# Design review: a nanobody against Cas2

The starting design is a nanobody that rests all three CDR loops, and some framework, against the CRISPR-associated endoribonuclease Cas2.

Target sequence: MDLNGYRIMWLFVFFDLPTETKKDRRNASQFRGNLLKDGFSMMQFSVYIRHCASSESADVHEKRIHQLLPPMGKVSILRITDKQFGNIMNFWGKAEVPKAPQPTQLELF

Starting nanobody: QLQLVESGGGLVQAGGSMRLSCAASRNVFLPYMGWHRQAPGKQRELVAKIEFSKTNYADSVKGRFTISRDNTKNTVYLQMNSLKVEDTAVYYCAAYWFETRSYYWGQGTQVTVSS

The two are predicted to dock like this:
Amino acid sequence: MDLNGYRIMWLFVFFDLPTETKKDRRNASQFRGNLLKDGFSMMQFSVYIRHCASSESADVHEKRIHQLLPPMGKVSILRITDKQFGNIMNFWGKAEVPKAPQPTQLELF
Amino acid sequence: QLQLVESGGGLVQAGGSMRLSCAASRNVFLPYMGWHRQAPGKQRELVAKIEFSKTNYADSVKGRFTISRDNTKNTVYLQMNSLKVEDTAVYYCAAYWFETRSYYWGQGTQVTVSS
């Protein structure tokens, strides 16, 4: 059993923030910027992810997100172990599998 | 706007080792990344891929090559051990990004294995 797989954590931050006004857009941009400064990386728009070396590290970064919350919108935080992260299932539908962009017709996924 | 940059290629003698690196130009997490190679006169082939943490390898490199991800950076590596002359090729980093639903390719790095 790999004990590091249970000690190492991943944080996912999901959000839906208003962008209708200039102030709203500034607040959203600032929140995303603050996540990056705290060591998160953008996986896709409105989904940010961070590797945490321990449960204690994950606790610290979750607390920082609470402190950095924007004034409006929805934010969700998911914590999983590295073992759970490694068990993420990946599926590709035939209609959704893009062709390789090169003329060699190689497939990545 | 996303660019992938390979590094670490060069000349190595058969039996030797080499490590390739691929970094994204932006601070993004790319769940699906891989390495492909193209030898002269051959079609480009998948060498190794990583999907989140799950890895897969071409039969020709299994046991000799290891793909890994730096969990604190947007970087993947290809550790190539016990290199053979037939491993000579241009190695390309590739990624699929959810945000754009698109594949991205690096410019390639030459790996030459001499006897």

Numbering is sequential along each chain, and residues are the nanobody's unless marked as the target's. All structures and effects on binding here come from computation rather than experiment.

In CDR1, F29 lies against target W10, M43, I49 and F85 and makes a backbone hydrogen bond with target M42. CDR2's F52 shares this hydrophobic surface, while CDR3 reaches target Q44, F45 and W92.

## 1. S53→G and F98→Q

S53 in CDR2 rests on target F85, and F98 in CDR3 on target Q44. The double swap severely compromises predicted affinity. The mutant cannot be placed reliably, so contacts offer no explanation.

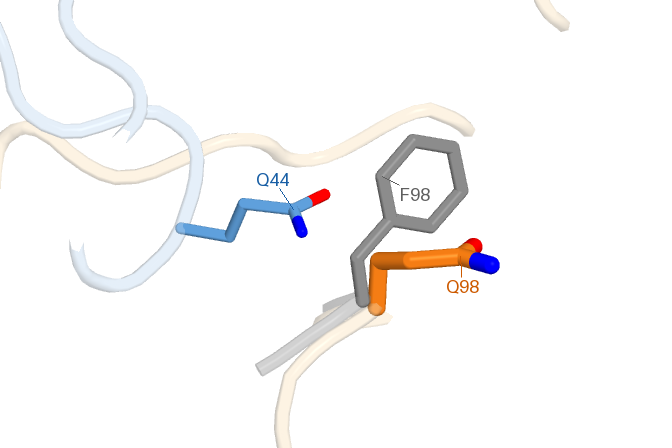
F98→Q overlaid on the earlier pose near target Q44, with the old side chain gray, the new one orange and the target blue. Dashes in these pictures mark polar contacts in a single prediction; the text goes by what most predictions agree on, which may be fewer bonds.

## 2. Y32→V, F52→I and K54→Y

Y32 in CDR1 hydrogen-bonds to target N90 and touches target W92. F52 covers target M43, F85 and I88, while K54 grazes target G86 to I88. The mutant looks like a far worse binder than the working design, with no dependable predicted pose. Replacing two aromatic rings with smaller side chains may leave gaps.

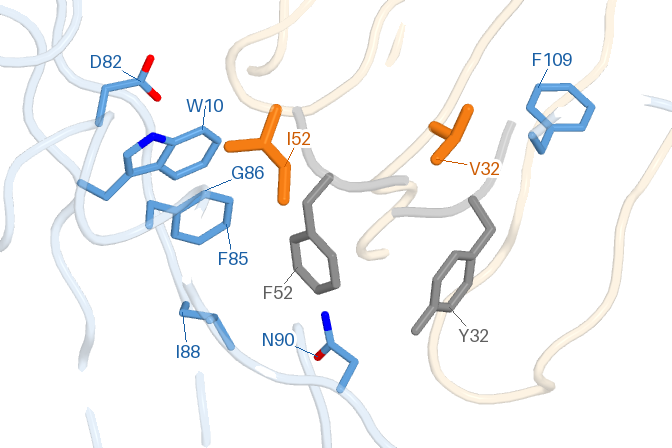
F52→I and Y32→V near target F85, I88 and N90.

## 3. K54→R and Y96→L

K54 skims the target loop around N87, and Y96 in CDR3 leans on target W92. Per the model, the pair probably lowers affinity. Placement is uncertain, and neither swap can be singled out.

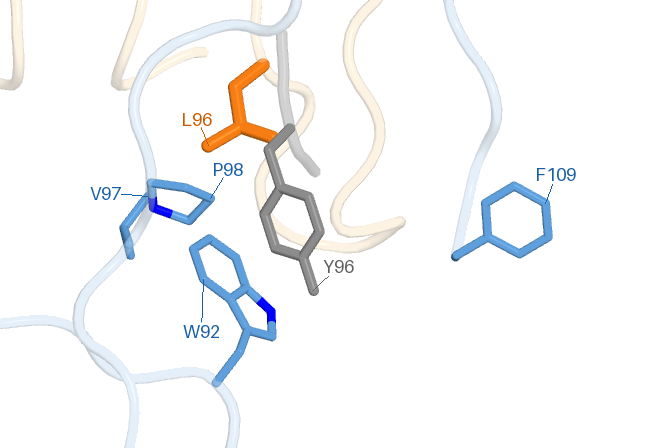
Y96→L near target W92 and P98.

## 4. S53→G and S102→G

S53 meets target F85, while S102 in CDR3 has no steady partner. Against the working design, the mutant's predicted binding is judged far worse. No reliable pose emerges to show why.

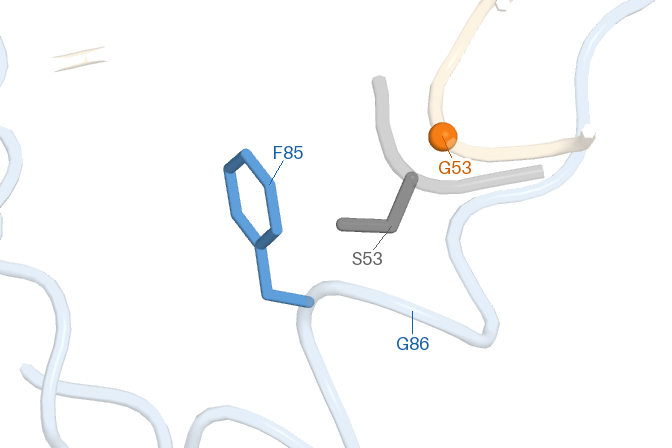
S53→G overlaid on the earlier pose beside target F85 and G86.

## 5. R26→S, Y32→I and F98→T

R26 in CDR1 brushes target M42, Y32 engages target N90 and W92, and F98 meets target Q44. The predicted outcome for target engagement is a loss. Without a trustworthy pose the cause stays open, and the starting nanobody remains the working design.

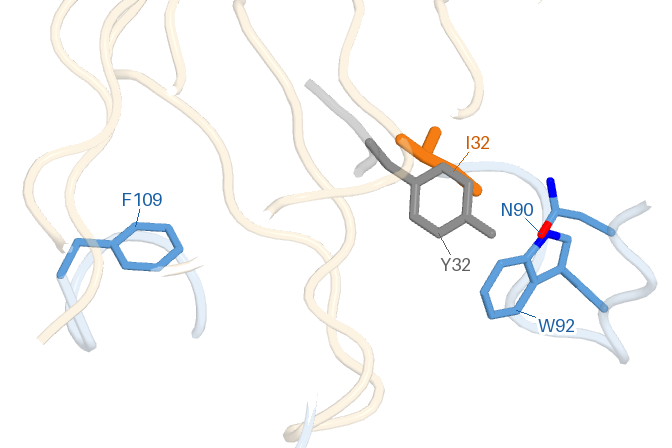
Y32→I near target N90 and W92.

## 6. R26→K, L30→F and F98→Q

R26 just reaches target M42, L30 in CDR1 has no stable contact, and F98 lies on target Q44. The triple swap boosts predicted affinity and becomes the working design.

Q98 still meets target Q44, plausibly suiting that polar neighbor, while K26 and F30 have no steady partners. The pose shifts: N27 gains a backbone hydrogen bond with target M42, framework T72 reaches target H51, and S53 eases off target F85. This reseating may explain the gain, but no single swap can claim it.

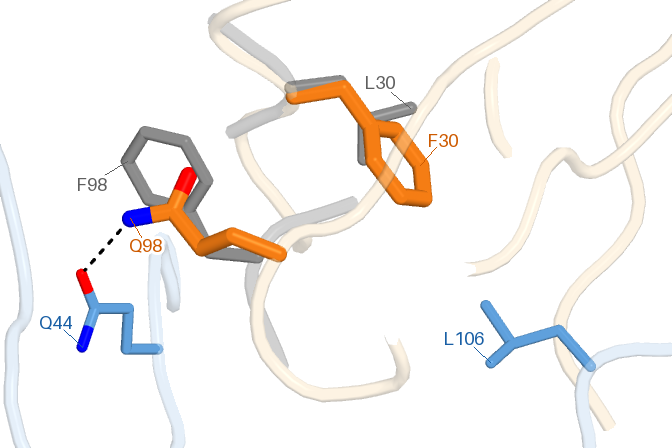
F98→Q and L30→F with target Q44 and L106.

## 7. F30→G and Q98→H

F30 makes no lasting target contact, and Q98 sits against target Q44. The mutant looks like a much weaker binder in the prediction, and its placement is unresolved. Glycine might loosen CDR1 beside F29, or histidine might fit poorly.

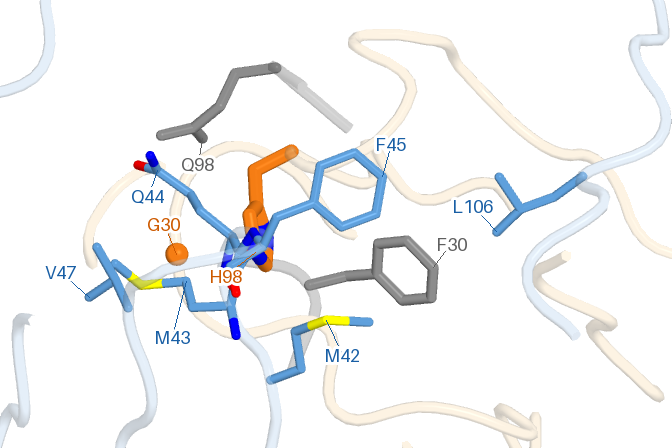
Q98→H and F30→G overlaid on the earlier pose near target M42, M43 and Q44.

## 8. F30→P and Y103→F

F30 lacks a steady partner, while Y103 in CDR3 grazes target P98 and K99. Per the model, these swaps probably reduce affinity. F103 settles against target W92 and P98, but T72 leaves target H51 and W97 loses its hydrogen bond to the target M43 backbone. Proline may distort CDR1 enough to outweigh the added packing.

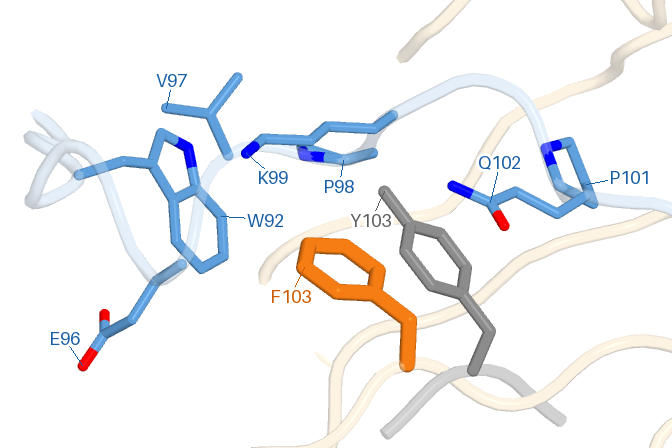
Y103→F near target W92, P98 and K99.

## 9. S53→V and R101→E

S53 lightly touches target F85 and G86, and R101 in CDR3 has no consistent contact. Compared with the working design, computed binding is judged worse. V53 presses on both target residues and E99 gains target Q44, but the shifted pose separates framework W105 from target P101. Either the added bulk or the charge reversal could be responsible.

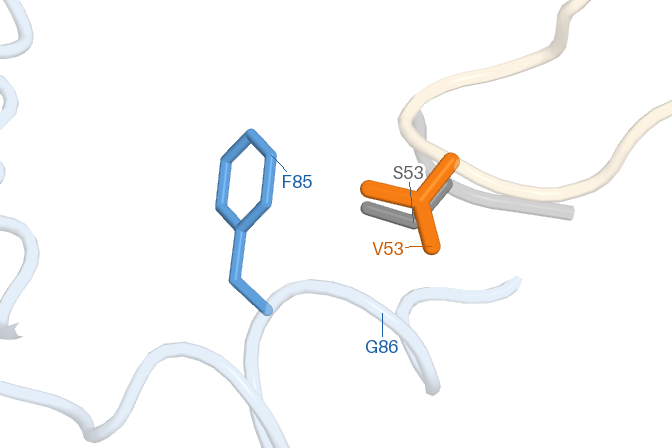
S53→V beside target F85 and G86.

## 10. Q98→R, Y103→E and Y104→L

Q98 contacts target Q44, Y103 skims target P98 and K99, and Y104 has no regular partner. The result for modelled engagement is a loss. R98 hydrogen-bonds to target Q44 and E103 grazes target P101, but the nanobody moves. W97 loses its bond to target M43 and W105 leaves target P101, which may outweigh the new bond.

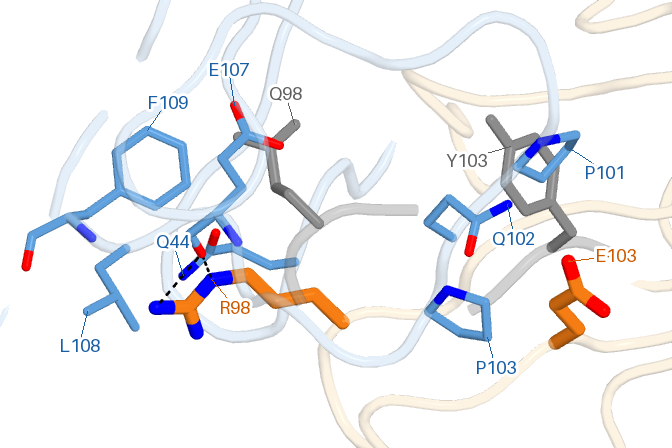
Y103→E and Q98→R with target Q44 and P101.

## 11. F52→D and K54→S

F52 nestles among target M43, F85 and I88, and K54 now rests on target N87. The pair sharply compromises predicted affinity, leaving no credible pose. A charged aspartate on this hydrophobic patch is the likely problem, consistent with mutant 2, although both mutants also replace K54.

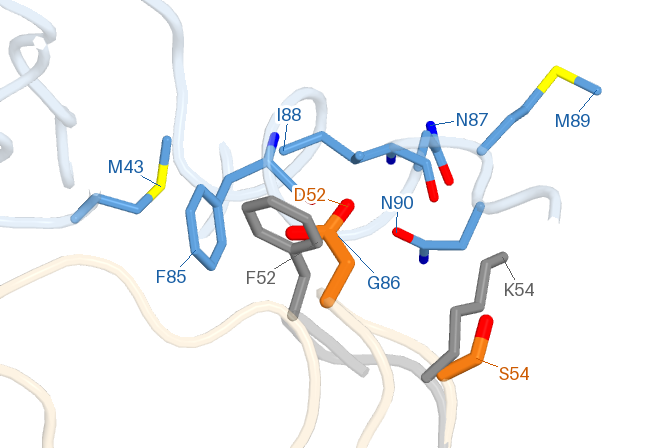
F52→D and K54→S overlaid on the earlier pose near target M43, F85, N87 and I88.

## 12. Y32→E and Y96→L

Y32 now only brushes target N90, while Y96 lies on target W92. The mutant looks like a better binder in the model and becomes the working design.

L96 keeps the contact with target W92, and E32 has no steady partner. In the shifted pose, E51 and Q98 hydrogen-bond to target N90, and S53 pairs backbones with target G86. F29 gives up target W10, and W97 its bond to target M43. Removing two bulky rings may let the loops settle around target N90. Y96→L also appears in losing mutant 3, so context seems to matter.

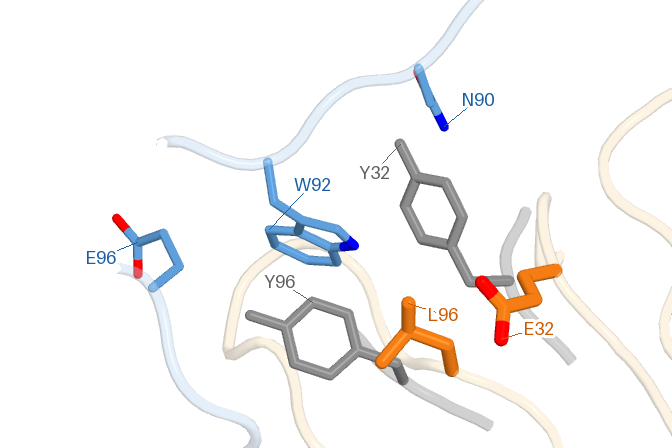
Y96→L and Y32→E near target N90, W92 and E96.

## 13. S53→Y, L96→W and T100→Y

S53 bonds to the target G86 backbone, L96 meets target W92, and T100 grazes target K99. Per the model, the trio probably lowers affinity. Y53 trades the backbone bond for one to target D82, W96 touches target W92 and E96, and Y100 finds no lasting contact. E51 leaves target N90, suggesting that the larger rings push the nanobody out of register.

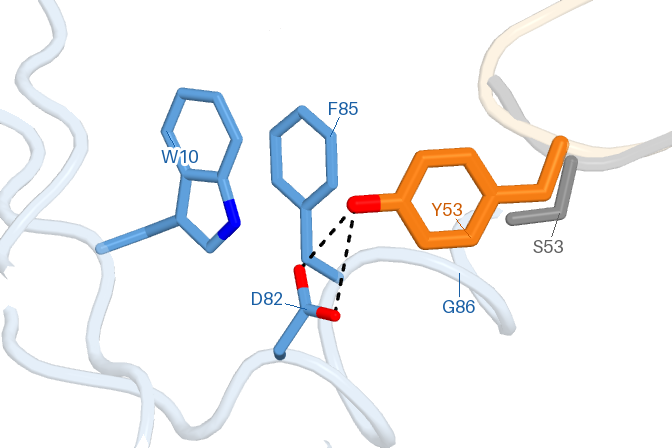
S53→Y near target D82, F85 and G86.

## 14. S53→G and Y103→F

S53 touches and hydrogen-bonds to target G86, while Y103 skims target P98, K99 and P101. Set against the working design, predicted binding is judged better, and both swaps are carried forward.

G53 retains the backbone bond, which needs no side chain, and F103 has no steady contact. E99 gains target Q44, while L2 leaves target L106. Glycine may suit this close backbone approach, absent from the design behind mutants 1 and 4, but its contribution is not isolated.

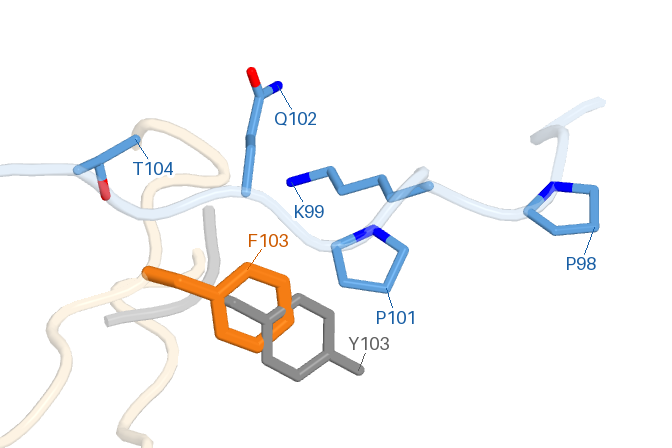
Y103→F near target P98, K99 and P101.

## 15. F103→V and Y104→D

Neither CDR3 ring holds a steady target contact. The predicted effect on engagement is a loss. V103 grazes target P101, D104 finds no partner, and the shifted W97 loses its packing against target M42, M43 and Q44. The rings may support CDR3's shape.

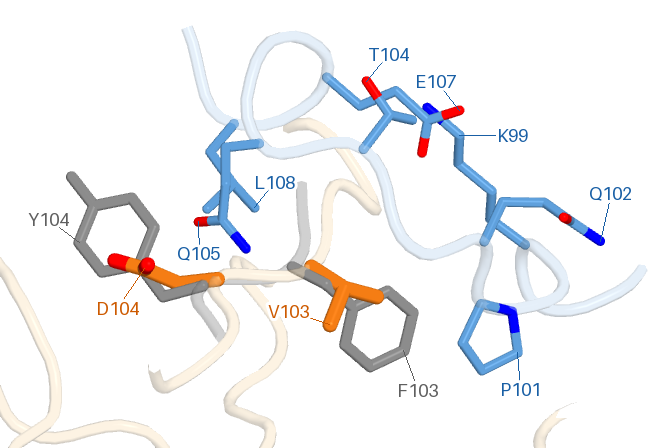
F103→V and Y104→D near target K99 and P101.

## 16. L96→Y and S102→R

L96 rests on target W92, and S102 has no stable contact. The double swap heavily compromises predicted affinity. Y96 still meets target W92 and R102 remains unpartnered, but the pose changes. N27 gains bonds to target F40 and S41, while K26 loses its bond to target S41, G53 its bond to target G86, and W97 its packing on target M43. As in mutant 13, a large ring at 96 may disturb the seating.

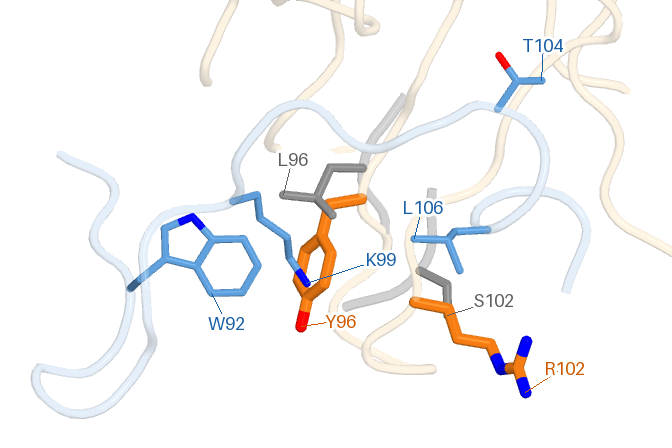
L96→Y and S102→R near target W92 and K99.

## What Cas2 wants from a binder

Mutant 14 is the best design overall, with a confidently modelled interface and far better predicted binding than the start. It carries R26→K, L30→F, Y32→E, S53→G, Y96→L, F98→Q and Y103→F.

Final nanobody: QLQLVESGGGLVQAGGSMRLSCAASKNVFFPEMGWHRQAPGKQRELVAKIEFGKTNYADSVKGRFTISRDNTKNTVYLQMNSLKVEDTAVYYCAALWQETRSFYWGQGTQVTVSS

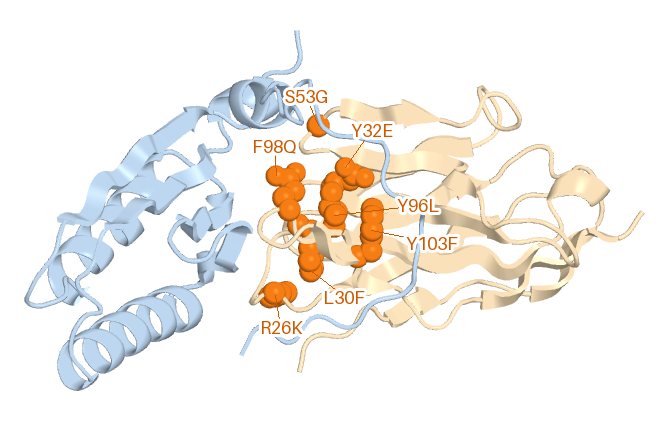
The final complex, with the target pale blue, the nanobody pale orange and changed side chains as orange spheres.

The predictions favor an aromatic core: F29 and F52 over target M43 and F85, and W97 along target M42 to Q44. Backbone hydrogen bonds flank it, from N27 and F29 to target M42 and from a small residue at 53 to target G86. Polar E51 and Q98 bond to target N90, and E99 to the target F45 backbone. Leucine at 96 suffices against target W92, which R101 also touches while forming a salt bridge with target E96.

The predictions disfavor mutants that remove the ring at 52, add bulk at 53, put glycine or proline at 30, strip both rings from 103 and 104, or return a ring to 96 once the loops have reseated. Every swap comes with others, so these preferences are inferences, and one that loses in one combination can be worth retrying in another.